Q: The target is galactose oxidase from Rhizophagus irregularis, possibly just one domain of it: MIVFDTISLTWSTGSTINAPSPRLSYTATLLSNGIIVFIGGIETNDVDINQLALYDTKVNKWSLMTARGVTLENRNSHSAVLTPDERIIIFGGL

The starting design is a 68-residue minibinder: MSEAQLRELFRRAERVHRRAVREEYRRTGKPPSFQFIADEKRQPIYLTGPVPAALMKKLTDFVKEFKQ

The two are predicted to dock like this:
Amino acid sequence: MIVFDTISLTWSTGSTINAPSPRLSYTATLLSNGIIVFIGGIETNDVDINQLALYDTKVNKWSLMTARGVTLENRNSHSAVLTPDERIIIFGGL
Amino acid sequence: MSEAQLRELFRRAERVHRRAVREEYRRTGKPPSFQFIADEKRQPIYLTGPVPAALMKKLTDFVKEFKQ
Repeated sequence: MIVFDTISLTWSTGSTINAPSPRLSYTATLLSNGIIVFIGGIETNDVDINQLALYDTKVNKWSLMTARGVTLENRNSHSAVLTPDERIIIFGGL
Repeated sequence: MSEAQLRELFRRAERVHRRAVREEYRRTGKPPSFQFIADEKRQPIYLTGPVPAALMKKLTDFVKEFKQ
């Protein structure tokens, strides 16, 4: 995570503690509560789309969450859209 | 900065980032390894993955011009 402070014009690195491994073709969605949700992508293999990496921008911390409900197949290069009721719709991908 | 100024800053920064993503895809044929994540009502700007130094410079210069 790289952070650009537009007031001080400084670049800084967010926490690496519990940060997910580098990925390609994932989606990252900022929720209204300041949490960034990372979905899918590819490391060596497709990332488990039901295991969500969360970055809390307010406290600079990573955490993991397991999505509940219907299990989706892992995917990368997909699209994600945040709905007004704070749900994330995933579509497309490989 | 006012809320309106922050919105305009983020719109312009998003365009810079979107162009960089398109150029990276054109050169490599692969999806980009970095993503721009911003809250239009607030700073800072968050970027994930390795960020090209050229993009960092463009964004820095853009914000400097905007704050004049």

Where do they meet?

A: The binder's second strand pairs with the target's strand at Ile2 and Phe4. Its first strand lies against the target's Tyr26, Ala28, Leu30 and Ile36, and its second helix covers the target's Leu9 and Trp11. All structures and outcomes here are computed, not measured by experiment.

Q: Each set of binder edits is made on the running best and compared with it. Before I order Arg42 to Gln, Thr48 to Asp and Lys67 to Arg, do they hurt binding?

A: No, they are predicted to help, and this design becomes the running best. Where Arg42 had no steady partner, Gln42 lies against the target's Leu30 and Ser32 and hydrogen-bonds to nearby backbone. Asp48 keeps threonine's contacts with the target's Met1 and Phe38 and its hydrogen bond to Tyr26, adding a backbone bond to that tyrosine. Arg67 loses lysine's bonds to the target's backbone. The new bonds may outweigh that loss, though no edit is tested alone.

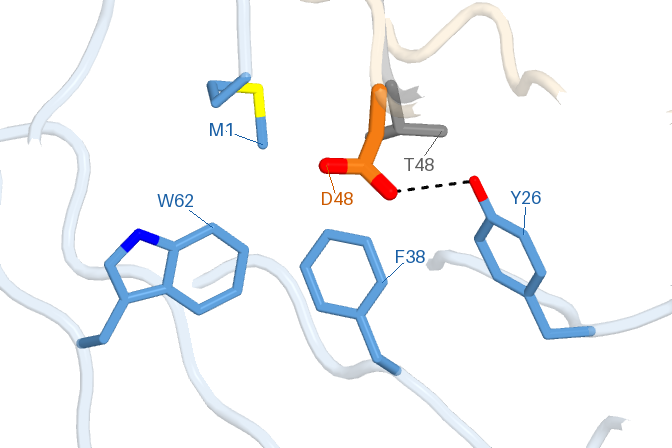
Thr48 to Asp beside the target's Met1, Tyr26, Phe38 and Trp62, with the old side chain gray, the new one orange and target residues blue. Dashes in these pictures mark polar contacts in a single prediction; the discussion ignores those that don't recur across predictions.

Q: If we swap in Glu40 to Thr and Ala54 to Asp, does the binder hold on differently?

A: Yes, its predicted hold weakens. Neither position has a steady target contact before or after. The binder's Ile37 and Gln42 both lose the target's Leu30, so the effect may be indirect.

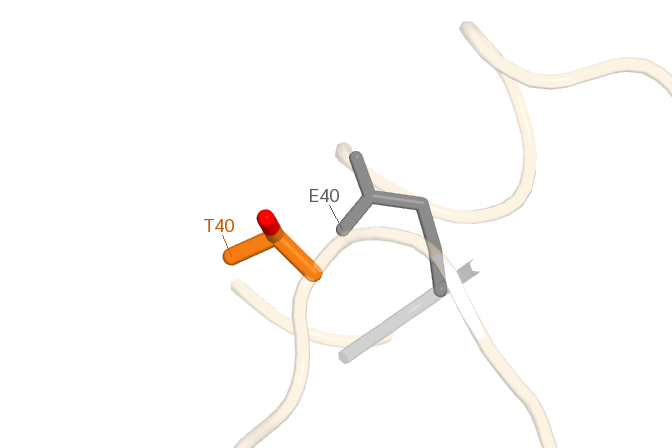
Glu40 to Thr, with no target residue close enough to draw.

Q: Would Gln42 to Tyr with Gln43 to Ser be worth keeping?

A: No, predicted binding declines. Ser43 hydrogen-bonds to the target's Thr6 as glutamine did, but Tyr42 only grazes that residue, giving up Gln42's contacts around the target's Leu30 and Ser32. The ring may be a poor substitute for a flexible amide that can bond to backbone.

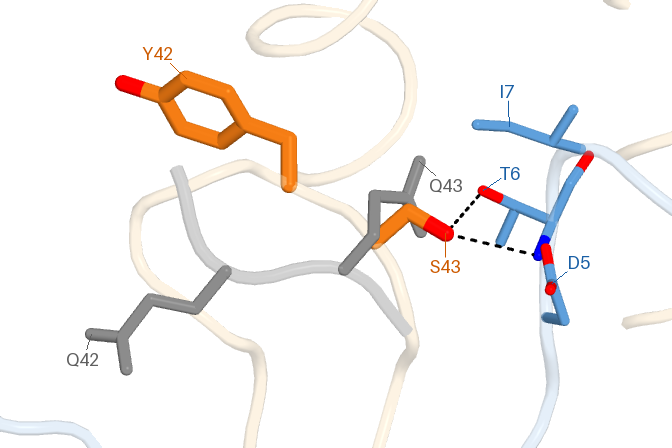
Gln42 to Tyr and Gln43 to Ser near the target's Asp5, Thr6 and Ile7, with the old binder laid onto the new pose.

Q: Is a design with Pro44 to Arg, Leu47 to Ile and Lys58 to Leu worth pursuing?

A: Yes, it is predicted to bind better, and all three edits carry forward. Pro44 rested against the target's Val3 and Phe4, whereas Arg44 reaches the backbone of the target's Thr57 with a hydrogen bond. Ile47 preserves the strand pairing and the contact with the target's Trp11, and position 58 stays off the interface. The binder's Gln42 also switches to the target's Thr57. These new anchors plausibly help.

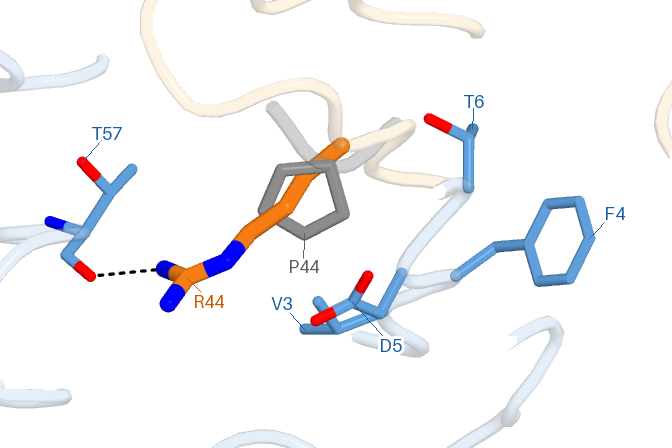
Pro44 to Arg among the target's Val3, Phe4, Asp5, Thr6 and Thr57.

Q: Would ordering Thr28 to Asn with Phe34 to Tyr cost any binding?

A: No, the prediction improves, making this the running best. Neither position, in the first helix and the following loop, contacts the target steadily in either form, so direct contacts don't explain the gain. Elsewhere, the binder's Gln35, Arg44 and Ile47 settle against the target's Thr27, Val3 and Ile2, respectively.

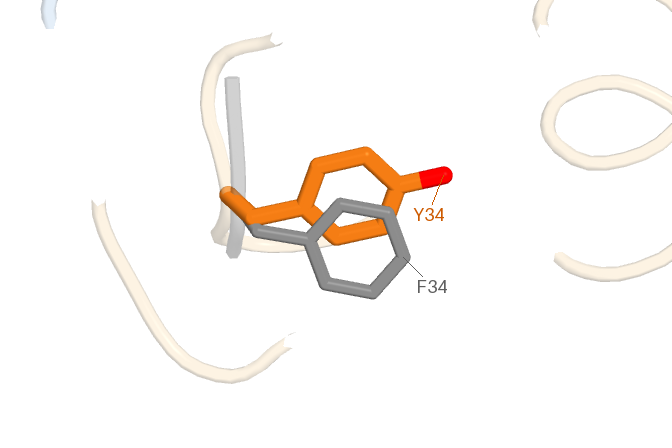
Phe34 to Tyr, with no target residue within drawing range.

Q: Do Gln35 to Ile and Arg44 to Leu change the binder's hold?

A: Yes, it is predicted to loosen greatly. Ile35 still covers the target's Tyr26, Thr27 and Ala28, but cannot make glutamine's hydrogen bond to the Tyr26 backbone. Leu44 likewise keeps the target's Val3 while losing the bond to Thr57. Nonpolar contact alone seems not to replace these polar anchors.

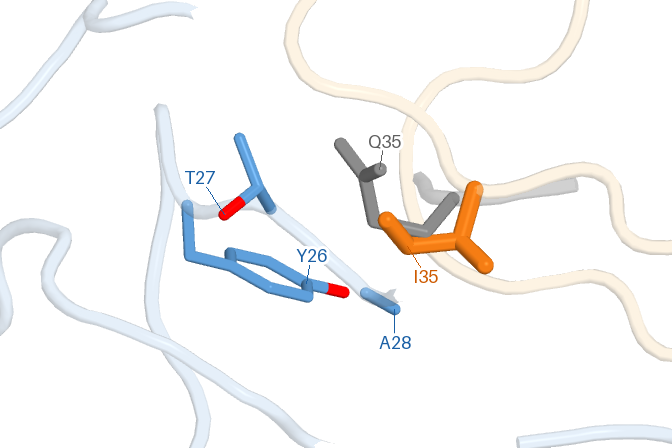
Gln35 to Ile against the target's Tyr26, Thr27 and Ala28.

Q: If Gly49 to Asn, Val51 to Thr and Met56 to Leu were adopted, would they earn their place?

A: No, predicted binding falls sharply. Glycine only brushed the target's Tyr26, while Asn49 meets its Pro22 and bonds to its Arg23 backbone. However, Thr51 loses valine's contact with the target's Ile2, and Leu56 loses methionine's with Ile2 and Trp11. Uncovering that hydrophobic patch probably costs more than the new bond returns.

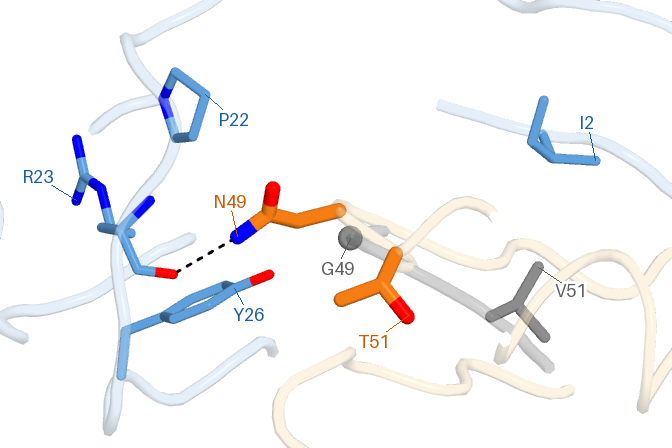
Gly49 to Asn and Val51 to Thr near the target's Ile2, Pro22, Arg23 and Tyr26.

Q: Is Ser33 to Ile with Gln35 to Asn and Val51 to Leu worth following up?

A: No, it is predicted to bind worse. Ile33 firms up serine's faint contact with the target's Leu24, and Leu51 trades the target's Ile2 for Trp11. Asn35 retains only the target's Tyr26, without the backbone bond. Being one carbon shorter than glutamine, it may simply not reach.

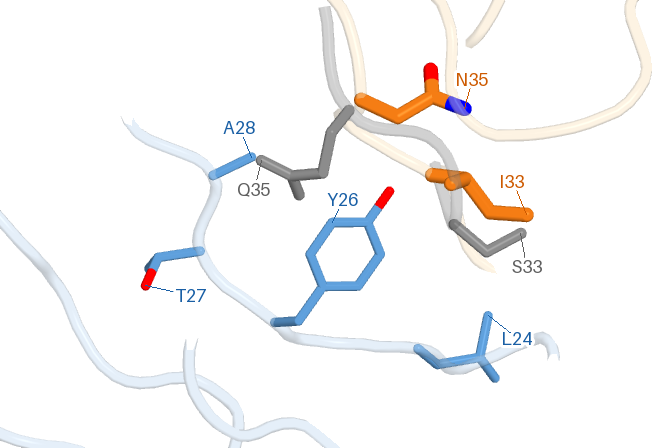
Gln35 to Asn and Ser33 to Ile beside the target's Leu24, Tyr26, Thr27 and Ala28.

Q: Before Gln42 to Ser and Met56 to Arg go on the order sheet, do they harm binding?

A: Yes, predicted binding suffers badly. Ser42 drops glutamine's hydrogen bond to the target's Thr57, and Arg56 leaves the target's Ile2 and Trp11. Leucine lost those contacts too, so methionine's flexible, nonpolar shape may matter as well as its lack of charge.

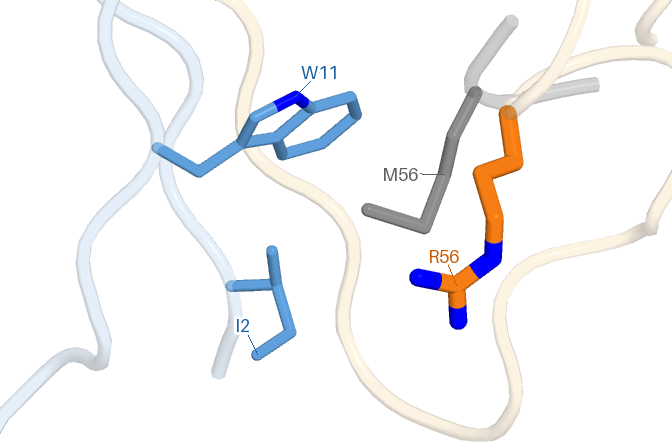
Met56 to Arg by the target's Ile2 and Trp11.

Q: With Phe10 to Ala, Asp39 to Ala and Lys64 to Arg, is the hold any different?

A: Yes, it is modelled as much weaker. Ala10 loses phenylalanine's glancing contact with the target's Thr6, Ala39 hardly reaches the target's Leu30 that aspartate leaned on, and Arg64 leaves the target's Leu9. Removing a large ring from the first helix could also unsettle the binder's fold.

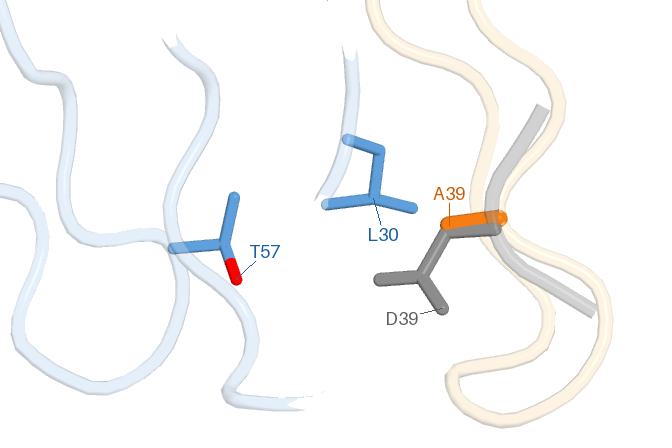
Asp39 to Ala near the target's Leu30 and Thr57.

Q: Would Lys41 to Arg, Arg44 to Lys and Tyr46 to Gln be keepers?

A: No, predicted binding drops steeply. Arg41 gains a backbone bond to the target's Ser32, which lysine only skimmed. Lys44 keeps its charge but misses the target's Thr57 backbone, and Gln46 loses the target's Met1 and Ile36, both covered by tyrosine. That nonpolar surface probably suits a broad ring better than an amide.

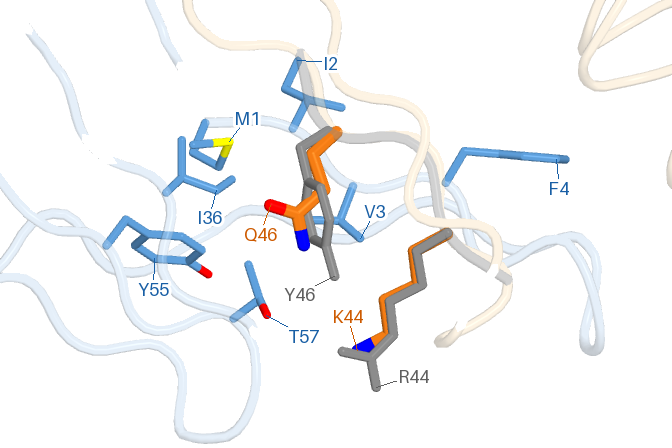
Tyr46 to Gln and Arg44 to Lys among the target's Met1, Val3, Ile36 and Thr57.

Q: Does Val63 to Ala with Lys64 to Gln deserve pursuit?

A: No, it is predicted to bind far worse. In the second helix, Val63 spanned the target's Phe4, Thr6 and Leu9, while alanine reaches only Phe4. Gln64 also lets go of the target's Leu9. The helix likely needs valine's bulk and lysine's long carbon chain to cover this patch.

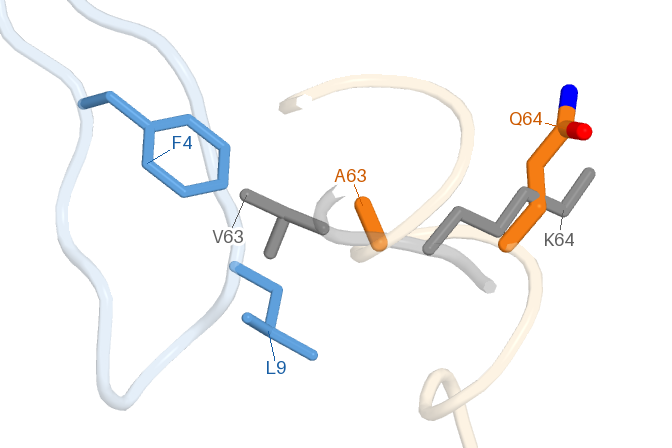
Val63 to Ala and Lys64 to Gln by the target's Phe4 and Leu9, with the old binder laid onto the new pose.

Q: Before I order Phe10 to Asn, Ile37 to Tyr and Leu59 to Val, is there a binding penalty?

A: Yes, a large predicted one. Asn10 has no steady target contact, and Tyr37 keeps the target's Leu30 and Ile36 but loses Ala28. Val59 retains the target's Trp11 and adds Phe4. These modest changes don't fully explain the drop, though the binder's Arg44 also loses its bond to the target's Thr57.

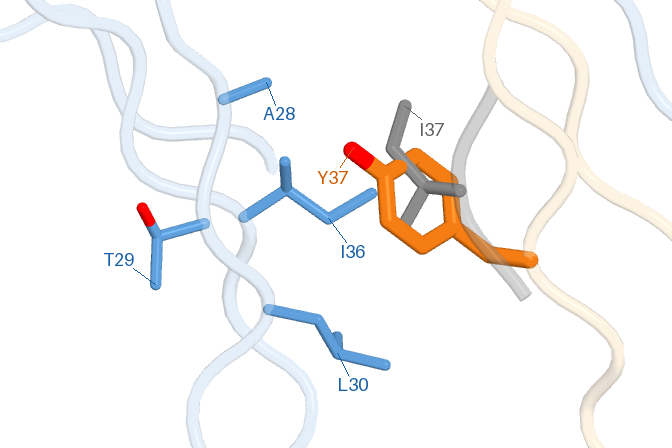
Ile37 to Tyr against the target's Ala28, Thr29, Leu30 and Ile36.

Q: If we swap in Ile37 to Val, Arg44 to Lys and Arg67 to Glu, does the grip change?

A: Yes, the predicted grip is far weaker. The smaller Val37 loses the target's Ala28, and Lys44 again fails to bond to the target's Thr57. Glu67 abandons the target's Thr6 and Ile7. Unlike arginine or the original lysine, a carboxylate cannot donate a hydrogen bond to a backbone carbonyl, which may contribute.

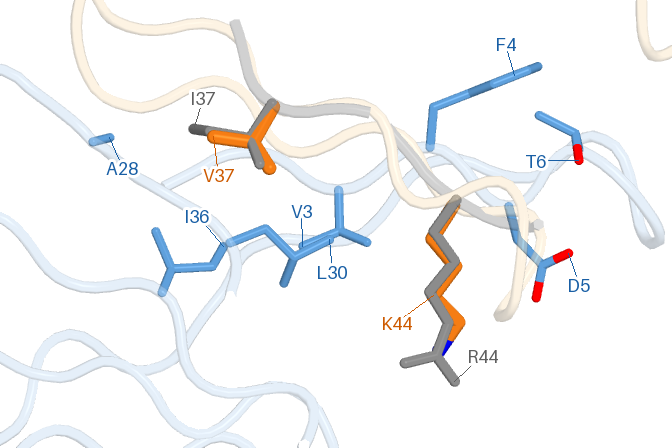
Arg44 to Lys and Ile37 to Val near the target's Val3, Asp5, Ala28, Leu30 and Ile36.

Q: Would adopting Ile37 to Asn, Asp39 to Tyr and Ile45 to Val pay off?

A: No, computed binding declines heavily. Polar Asn37 withdraws from the target's Leu30 and Ile36, although Tyr39 covers both and bonds to the target's Ala28 backbone. Val45 keeps its backbone pairing with the target's Phe4 but loses isoleucine's side-chain contacts with Phe4 and Thr6. Strand pairing apparently needs that packing alongside it.

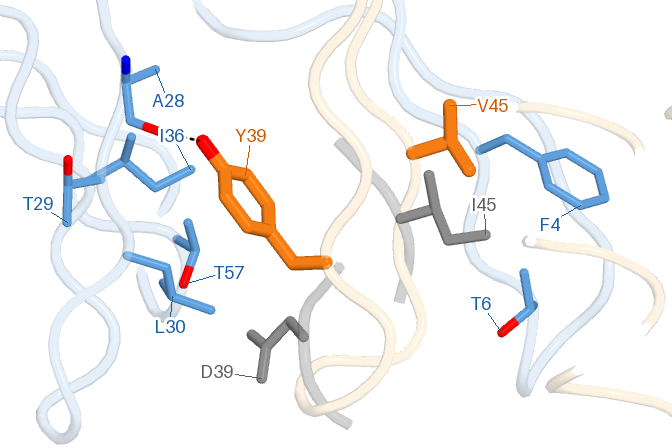
Ile45 to Val and Asp39 to Tyr beside the target's Phe4, Thr6, Ala28, Leu30 and Ile36.

Q: Is Gln43 to Tyr with Tyr46 to Trp and Met56 to Trp worth pursuing?

A: No, it is predicted to bind worse. Tyr43 preserves the backbone bonds to the target's Thr6, and Trp46 meets the same target residues as tyrosine. Trp56 keeps the target's Trp11 but loses Ile2, and the binder's Arg44 and Ile45 lose contacts too. The extra bulk may disturb the fit.

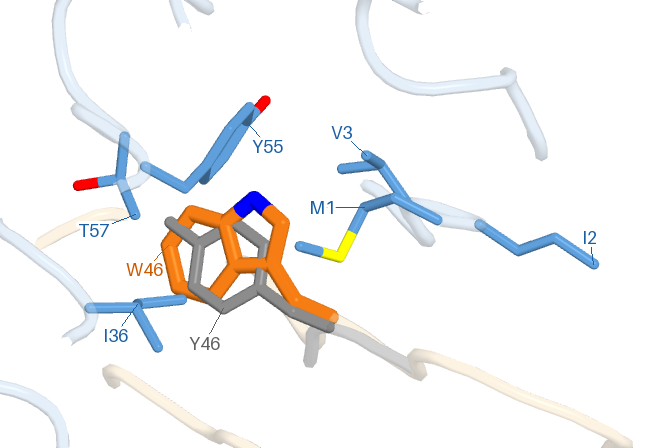
Tyr46 to Trp among the target's Met1, Val3, Ile36 and Thr57.

Q: Would ordering Ile37 to Tyr, Arg44 to Thr and Tyr46 to Arg hurt binding?

A: Yes, predicted binding suffers greatly. Tyr37 bonds to the target's Ala28 backbone but loses Leu30. Thr44 gives up the bond to the target's Thr57, and Arg46 makes one there but leaves the target's Ile36. The new bonds seem not to repay the lost hydrophobic contact.

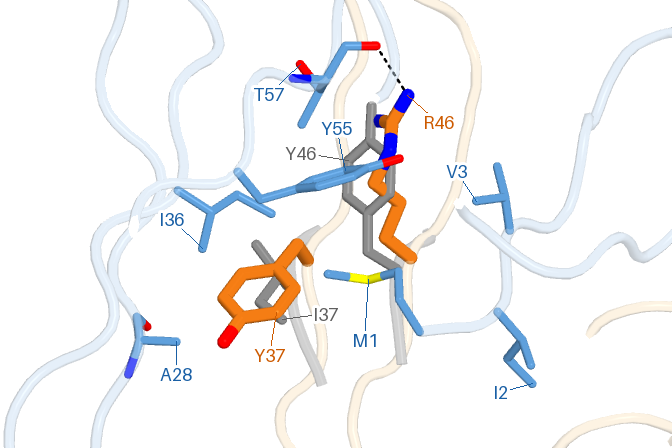
Tyr46 to Arg and Ile37 to Tyr near the target's Met1, Val3, Ala28, Ile36 and Thr57.

Q: Which design is best overall?

A: The one combining Thr28 to Asn, Phe34 to Tyr, Arg42 to Gln, Pro44 to Arg, Leu47 to Ile, Thr48 to Asp, Lys58 to Leu and Lys67 to Arg. It is predicted to bind far better than the start, with a confidently modelled interface.

Its sequence is: MSEAQLRELFRRAERVHRRAVREEYRRNGKPPSYQFIADEKQQRIYIDGPVPAALMKLLTDFVKEFRQ

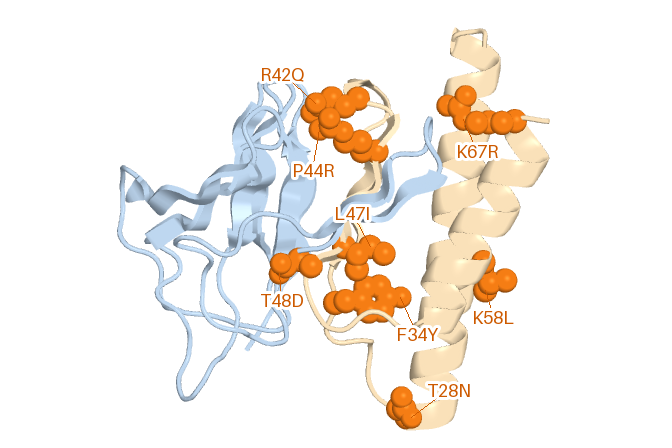
The whole final complex, with the target pale blue, the binder pale orange and side chains that differ from the start as orange spheres.

Q: What does this target want from a binder?

A: Since the edits come in groups, preferences at single positions are inferences. The predictions favor a strand paired through binder positions 43, 45 and 47 with the target's Thr6, Phe4 and Ile2, with isoleucine at 45 and 47. They favor close-fitting nonpolar cover: Ile37 over the target's Ala28, Leu30 and Ile36, Tyr46 over its Met1, Val3 and Ile36, and Val51, Met56, Leu59 and Val63 across its Ile2, Trp11, Phe4 and Leu9. Around these, they favor polar anchors: Gln35 and Asp48 to the target's Tyr26, Gln42 and Arg44 to its Thr57, and Arg67 to its Thr6.

They disfavor shortening those anchors or making them nonpolar, shrinking the hydrophobic side chains or making them polar, and adding bulky rings at binder positions 37 or 56.